# Fitting a minibinder to ribosomal protein uL5

The surface this binder covers is a patchwork of helices and loops, where exposed phenylalanines, prolines and other oily side chains lie among charged ones. It belongs to the large ribosomal subunit protein uL5 of Helicobacter pylori.

The target sequence: MFGLKQFYQNEVRAKLAQELDIKNPMLLPKLEKIVISVGAGAHAKDMKIMQNIAQTISLVAGQKAVITKAKKSVAGFKIREGMAVGAKVTLRNKRMYNFLEKLIVISLPRVKDFRGISRNGFDGRGNYTFGINEQLIFPEVVYDDIMVSHGMNITMVTSTDNDKEAFKLLELLGLPFAKVR

The starting 69-residue minibinder: MKWEEMKEKLEKIYKSSPPPEVMKIYFEMLLKKMKKVYEKLKDVMTEEELENFQEGQIEFVRIIFKDNN

The two are predicted to dock like this:
Amino acid sequence: MFGLKQFYQNEVRAKLAQELDIKNPMLLPKLEKIVISVGAGAHAKDMKIMQNIAQTISLVAGQKAVITKAKKSVAGFKIREGMAVGAKVTLRNKRMYNFLEKLIVISLPRVKDFRGISRNGFDGRGNYTFGINEQLIFPEVVYDDIMVSHGMNITMVTSTDNDKEAFKLLELLGLPFAKVR
Amino acid sequence: MKWEEMKEKLEKIYKSSPPPEVMKIYFEMLLKKMKKVYEKLKDVMTEEELENFQEGQIEFVRIIFKDNN
Repeated sequence: MFGLKQFYQNEVRAKLAQELDIKNPMLLPKLEKIVISVGAGAHAKDMKIMQNIAQTISLVAGQKAVITKAKKSVAGFKIREGMAVGAKVTLRNKRMYNFLEKLIVISLPRVKDFRGISRNGFDGRGNYTFGINEQLIFPEVVYDDIMVSHGMNITMVTSTDNDKEAFKLLELLGLPFAKVR
Repeated sequence: MKWEEMKEKLEKIYKSSPPPEVMKIYFEMLLKKMKKVYEKLKDVMTEEELENFQEGQIEFVRIIFKDNN
């Protein structure tokens, strides 16, 4: 089966070795995991909404999401330690690549006025995060089942701590970074 | 639009920039994946919904393969 994982293994690794001047193949950057997360603190008191968000993330990811809980009280927001404030799921291996393919082929093309993802989403440690404004861009999401419109953060965790190496990896995997003018 | 028309538009965008070998392989993978999505969606979307979705895919390919104005 032709897919993005095979593309990485058969083509991207060699290109990375050449472009980054990495002679040891064990040091080649790779994608370790994708974390999909939703912050929903505004709905912390409504477990129905929180469960709906978690169910949506689970459908999008193809893996059961977990509800995240506040670690500390937040003054002025009426959130106490232990309250449900969001949902997340961590994807690895086959499920990770399947999600990335869906993102590229189906979901990002659905973003209205899409001009590419920002080059500024790197954290200085080789990880990249960008945001989606609404869950409807995913094919698994049915409009009639939505309780609230919400976005999500998609974090790509790589094996390198060098942002330049991480950028080249993600670029070769087909992520549509906005052009520098 | 029918798949052959869609494929022709995507190939025009791809050929308008010099392709490194790795990008040719990626483009061919992308076309196969997009064709599979087309086959699933043509039977469940209206013609207008499908065309709007396909225009999004065309614009995505322009971002990847072409430094356009």

The binder's second helix runs from the target's F7 and E11 across to its V105 and I106, while the third covers the region around target P109 and P176. Each variant makes one or more swaps in the binder and is compared with the best design so far. All structures and binding effects here come from computer prediction, with nothing measured at the bench.

## 1. V22F and M45E

True or false: with V22F and M45E, the binder no longer binds as well as the starting design. True, predicted binding is far weaker. Binder V22, in helix 2, rests against target F7, E11 and K15, while the binder's loop residue M45 grazes target R110. The variant cannot be placed reliably, and this result alone cannot separate the swaps.

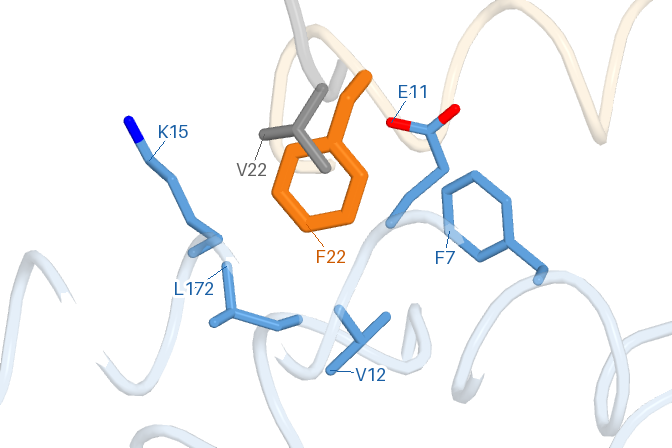
V22F, with the old side chain in gray, the new one in orange, and target F7, E11, V12, K15 and L172 in blue. Here and below, any dashes link polar atoms that lie close in one sampled model; a bond that most other predictions lack is treated as absent in the text.

## 2. V37L and M45Q

What's the binding outcome of V37L with M45Q? A large predicted reduction. Binder V37, in helix 2, sits against target I106, and the variant has no dependable binding position. The longer leucine might crowd that spot, or polar glutamine might replace the loop's methionine poorly.

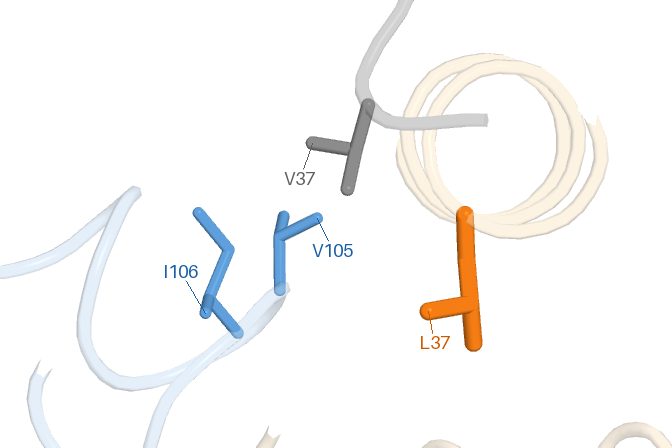
V37L laid onto the earlier pose, beside target V105 and I106.

## 3. M45E

Is M45E worth trying by itself? Probably not; binding is predicted to fall sharply. Glutamate looks like a natural partner for target R110, yet no convincing complex forms, which methionine's faint contact doesn't explain. This swap could account for variant 1, leaving the effect of V22F unknown.

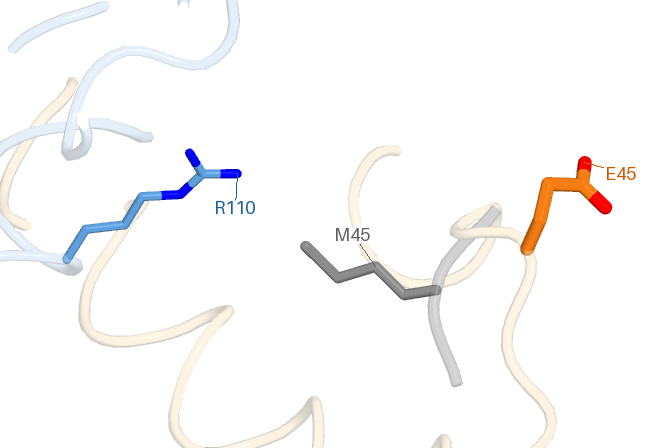
M45E laid onto the earlier pose, beside target R110.

## 4. G56V

What consequence does G56V have for binding? It becomes much weaker in the model. Binder G56, in helix 3, just brushes target P109, and with valine the binder's placement becomes uncertain. Glycine's lack of a side chain may be what lets the helix lie close.

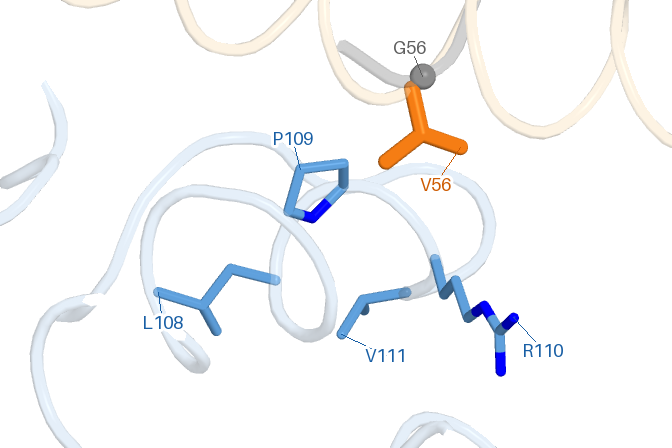
G56V laid onto the earlier pose, near target L108, P109, R110 and V111.

## 5. V37A

Is V37A something I'd regret ordering? No, it improves predicted binding. Alanine keeps valine's contact with target I106, and its smaller bulk may let helix 2 settle more comfortably. V37A is carried forward.

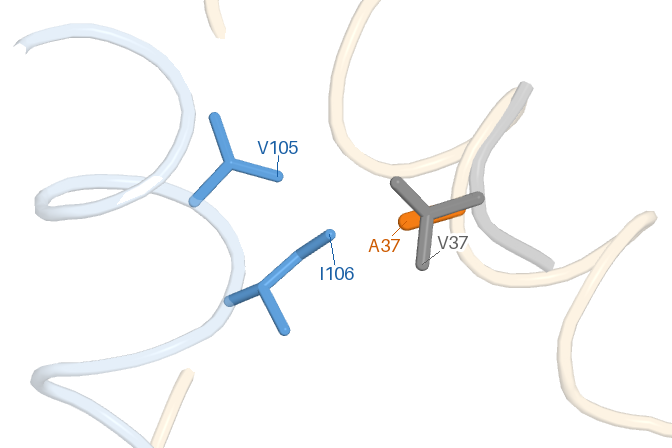
V37A beside target V105 and I106.

## 6. K33G and Q57R

True or false: K33G with Q57R binds less well than the best design so far. True, and by a wide predicted margin, with no reliable placement. Binder K33, in helix 2, forms a salt bridge with target E101, touches target V105 and hydrogen-bonds to the backbone of target F2. Binder Q57, in helix 3, hydrogen-bonds to the backbone of target V105 and leans on target P109. Glycine removes the first anchor and arginine may not fit the second, so either could be responsible.

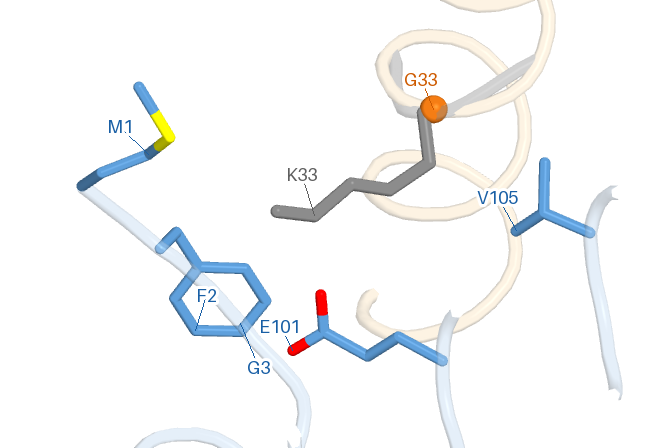
K33G laid onto the earlier pose, near target F2, E101 and V105.

## 7. Y26L

What does Y26L do to binding? The model predicts a reduction. The tyrosine in helix 2 spans target L4, F7 and G174, whereas leucine reaches only F7. Covering less of this oily patch probably explains the loss.

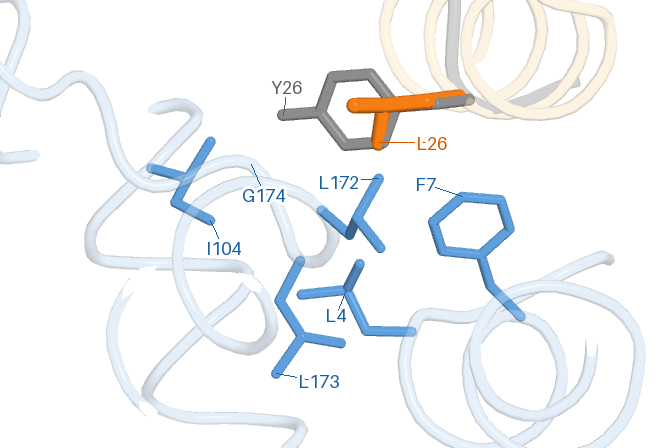
Y26L near target L4, F7, I104 and G174.

## 8. K35E

Is K35E worth a try? Not for binding; no real change is expected. Neither lysine nor glutamate at this helix 2 position holds a lasting contact with the target, which is probably why reversing the charge matters little. The binder keeps K35.

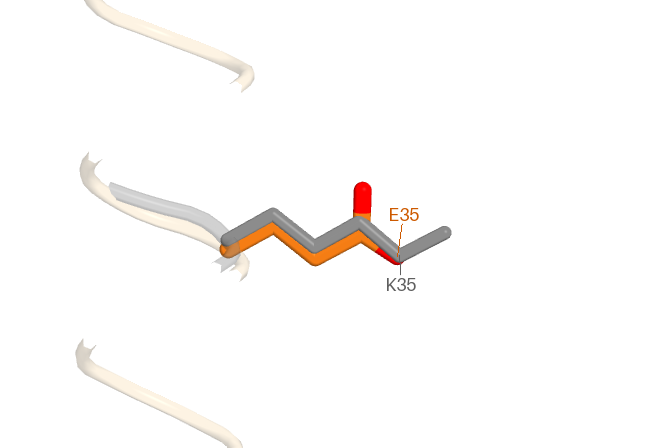
K35E, with no target residue close enough to draw.

## 9. Y26L and F53M

What happens to binding when Y26L comes with F53M? It is predicted to become stronger. Binder L26 again touches only target F7. In helix 3, methionine keeps phenylalanine's contacts with target I106 and R110 but gives up target P109.

Elsewhere, binder L41 now meets target I106, binder M45 settles against target R110, and binder N52 hydrogen-bonds to that arginine's backbone. Binder F60 and I63 lose target L108 and F114, respectively. Since Y26L alone hurts, F53M appears to drive the gain, perhaps because its flexible chain lets its neighbors approach. Both swaps are carried forward.

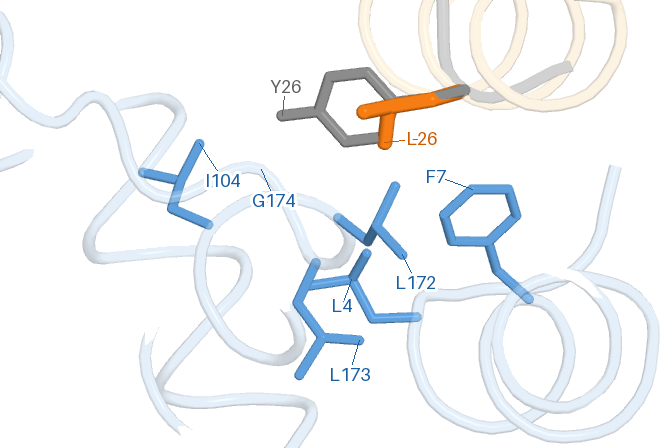
Y26L among target L4, F7, I104 and G174.

## 10. Q57D

Would I regret ordering Q57D? Probably; predicted binding gets far worse. Glutamine's backbone hydrogen bond to target V105 and its contact with target P109 both vanish, and the binder sits differently. Aspartate is shorter and cannot donate that hydrogen bond, a plausible cause.

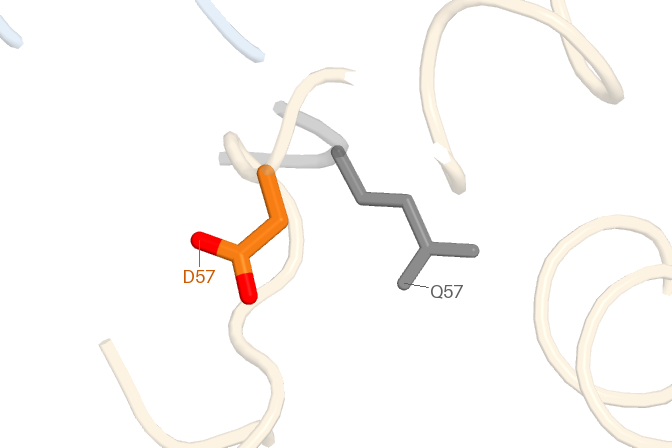
Q57D with the old binder laid onto the new pose and no target residue close enough to draw.

## 11. G56A

True or false: G56A weakens binding. True, and greatly, according to the model. Glycine skims target P109 and F114, while the alanine variant finds no well-defined position. Together with G56V, this suggests that even a methyl group is too much here.

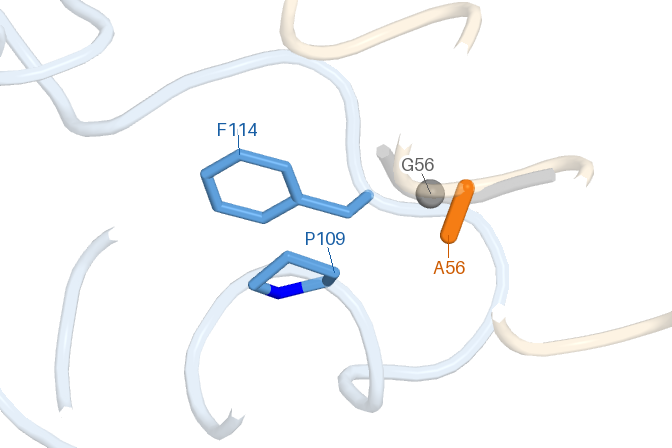
G56A beside target P109 and F114.

## 12. E59F

What's the binding outcome of E59F? A steep predicted drop. Binder E59, in helix 3, only grazes target F114 and R115, and with phenylalanine the complex becomes uncertain. Trading a charge for a bulky ring may disturb this edge of the interface, but such light contacts don't settle the cause.

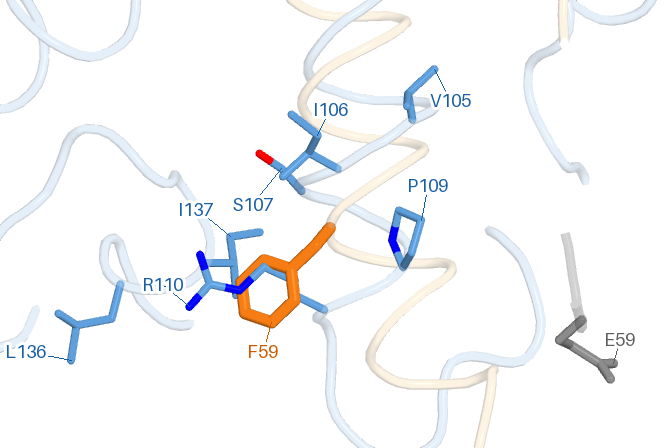
E59F laid onto the earlier pose, with target I106, P109, R110 and L136.

## 13. K33R

How about K33R: is it worth it? Probably not; binding is predicted to fall. Arginine keeps the salt bridge to target E101 and the contact with target V105, and adds a hydrogen bond to the backbone of target F2. These contacts don't explain the decline.

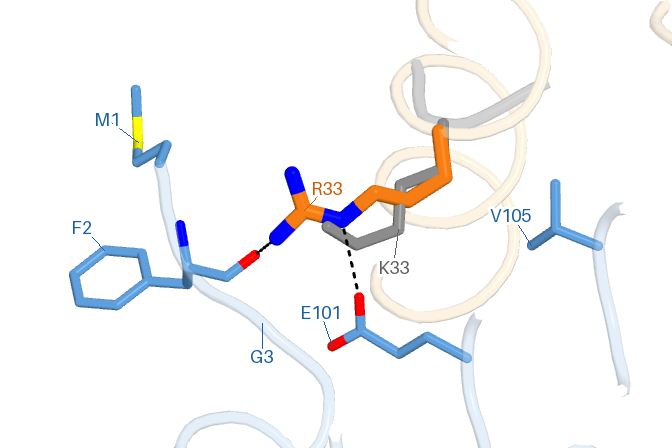
K33R near target F2, E101 and V105.

## 14. G56V

What consequence does G56V have in the updated binder? Modelled binding again becomes much weaker. Valine presses on target P109 and F114, which glycine only brushes, and binder M53 and F60 gain contacts around target P109. However, binder L41 loses target I106, and binder M45 and N52 let go of target R110. The added bulk may lever that part of the binder away.

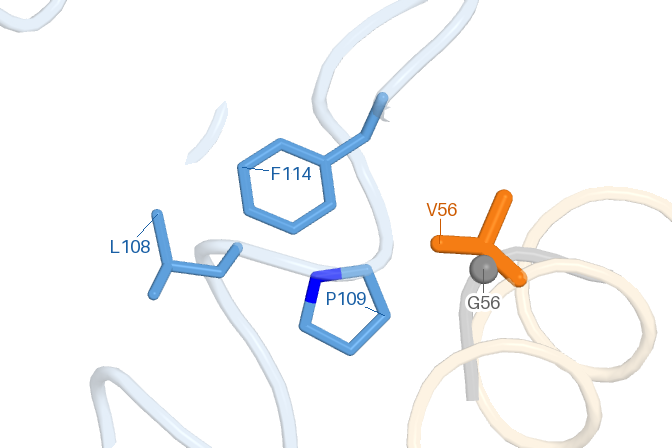
G56V beside target L108, P109 and F114.

## 15. K33N and M45F

Would I regret ordering K33N with M45F? Probably; computed binding is far worse. Short, neutral asparagine loses lysine's hold on target E101 and V105, while the new phenylalanine meets target K64 instead of R110. Binder M29 also loses target G3, and binder N52 loses its hydrogen bond to target R110. Either swap could be behind the fall.

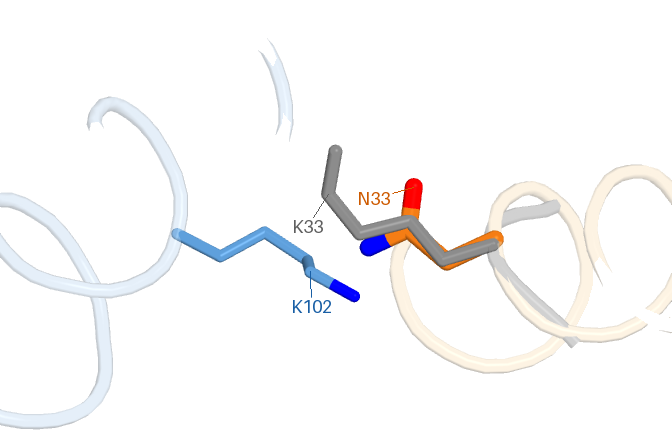
K33N with the old binder laid onto the new pose, near target K102.

## 16. F60V

True or false: with F60V, the binder no longer binds as well as the best design so far. False; it is predicted to bind better. The phenylalanine in helix 3 lies against target I104, G174 and P176, whereas valine touches target P109, F114 and P176. A compact oily group may nest more easily between the prolines. F60V is carried forward.

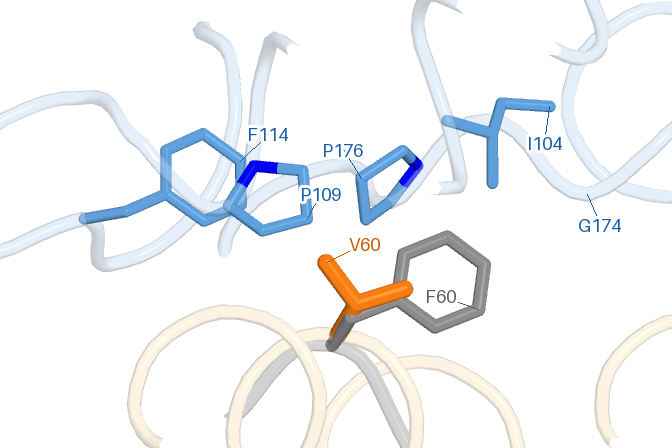
F60V among target I104, P109, F114, G174 and P176.

## 17. K32S

What's the binding outcome of K32S? No meaningful shift is predicted. Although it sits beside binder K33 in helix 2, this position makes no consistent target contact as lysine or serine. The swap is not kept.

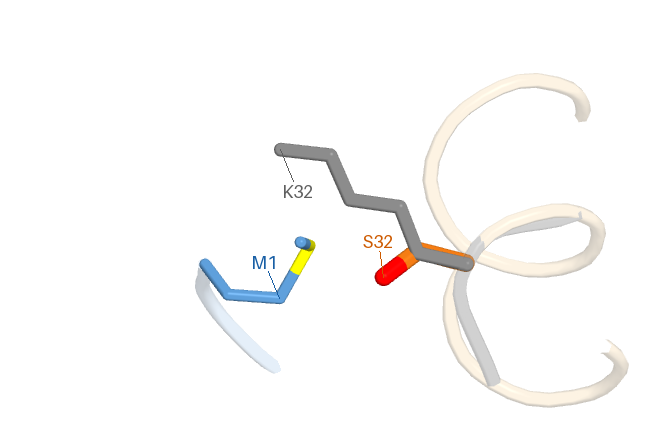
K32S near target M1.

## The final design

The best design overall carries Y26L, V37A, F53M and F60V. It is predicted to bind far better than the starting design, with a confidently modelled interface.

Its sequence: MKWEEMKEKLEKIYKSSPPPEVMKILFEMLLKKMKKAYEKLKDVMTEEELENMQEGQIEVVRIIFKDNN

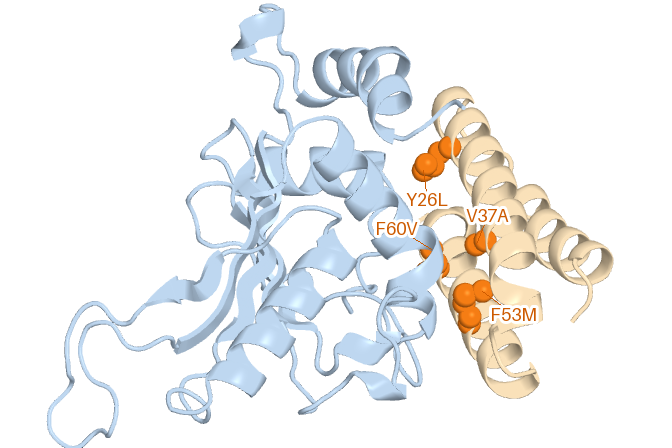
The final complex, with the target in pale blue, the binder in pale orange and the side chains changed from the start as orange spheres.

## What this target wants from a binder

The predictions favor oily side chains of modest size along the target's I106, P109 and P176: alanine at binder position 37, methionine at 53 and valine at 60. Binder L41, I63 and I64 extend that surface, while binder V22, I25, L26 and M29 cover the target's N-terminal region. Smaller is not favored everywhere, since leucine at binder position 26 does worse than tyrosine when swapped alone.

They also favor specific polar anchors: lysine at binder position 33 to pair with target E101, and glutamine at 57 to reach the backbone of target V105. Even arginine is a poorer stand-in for that lysine.

For predicted binding, the things to avoid in the binder are added bulk at G56, phenylalanine at E59, and replacing M45, although only glutamate is tested alone there. The swaps at binder K32 and K35, which have no lasting hold on the target, make little difference.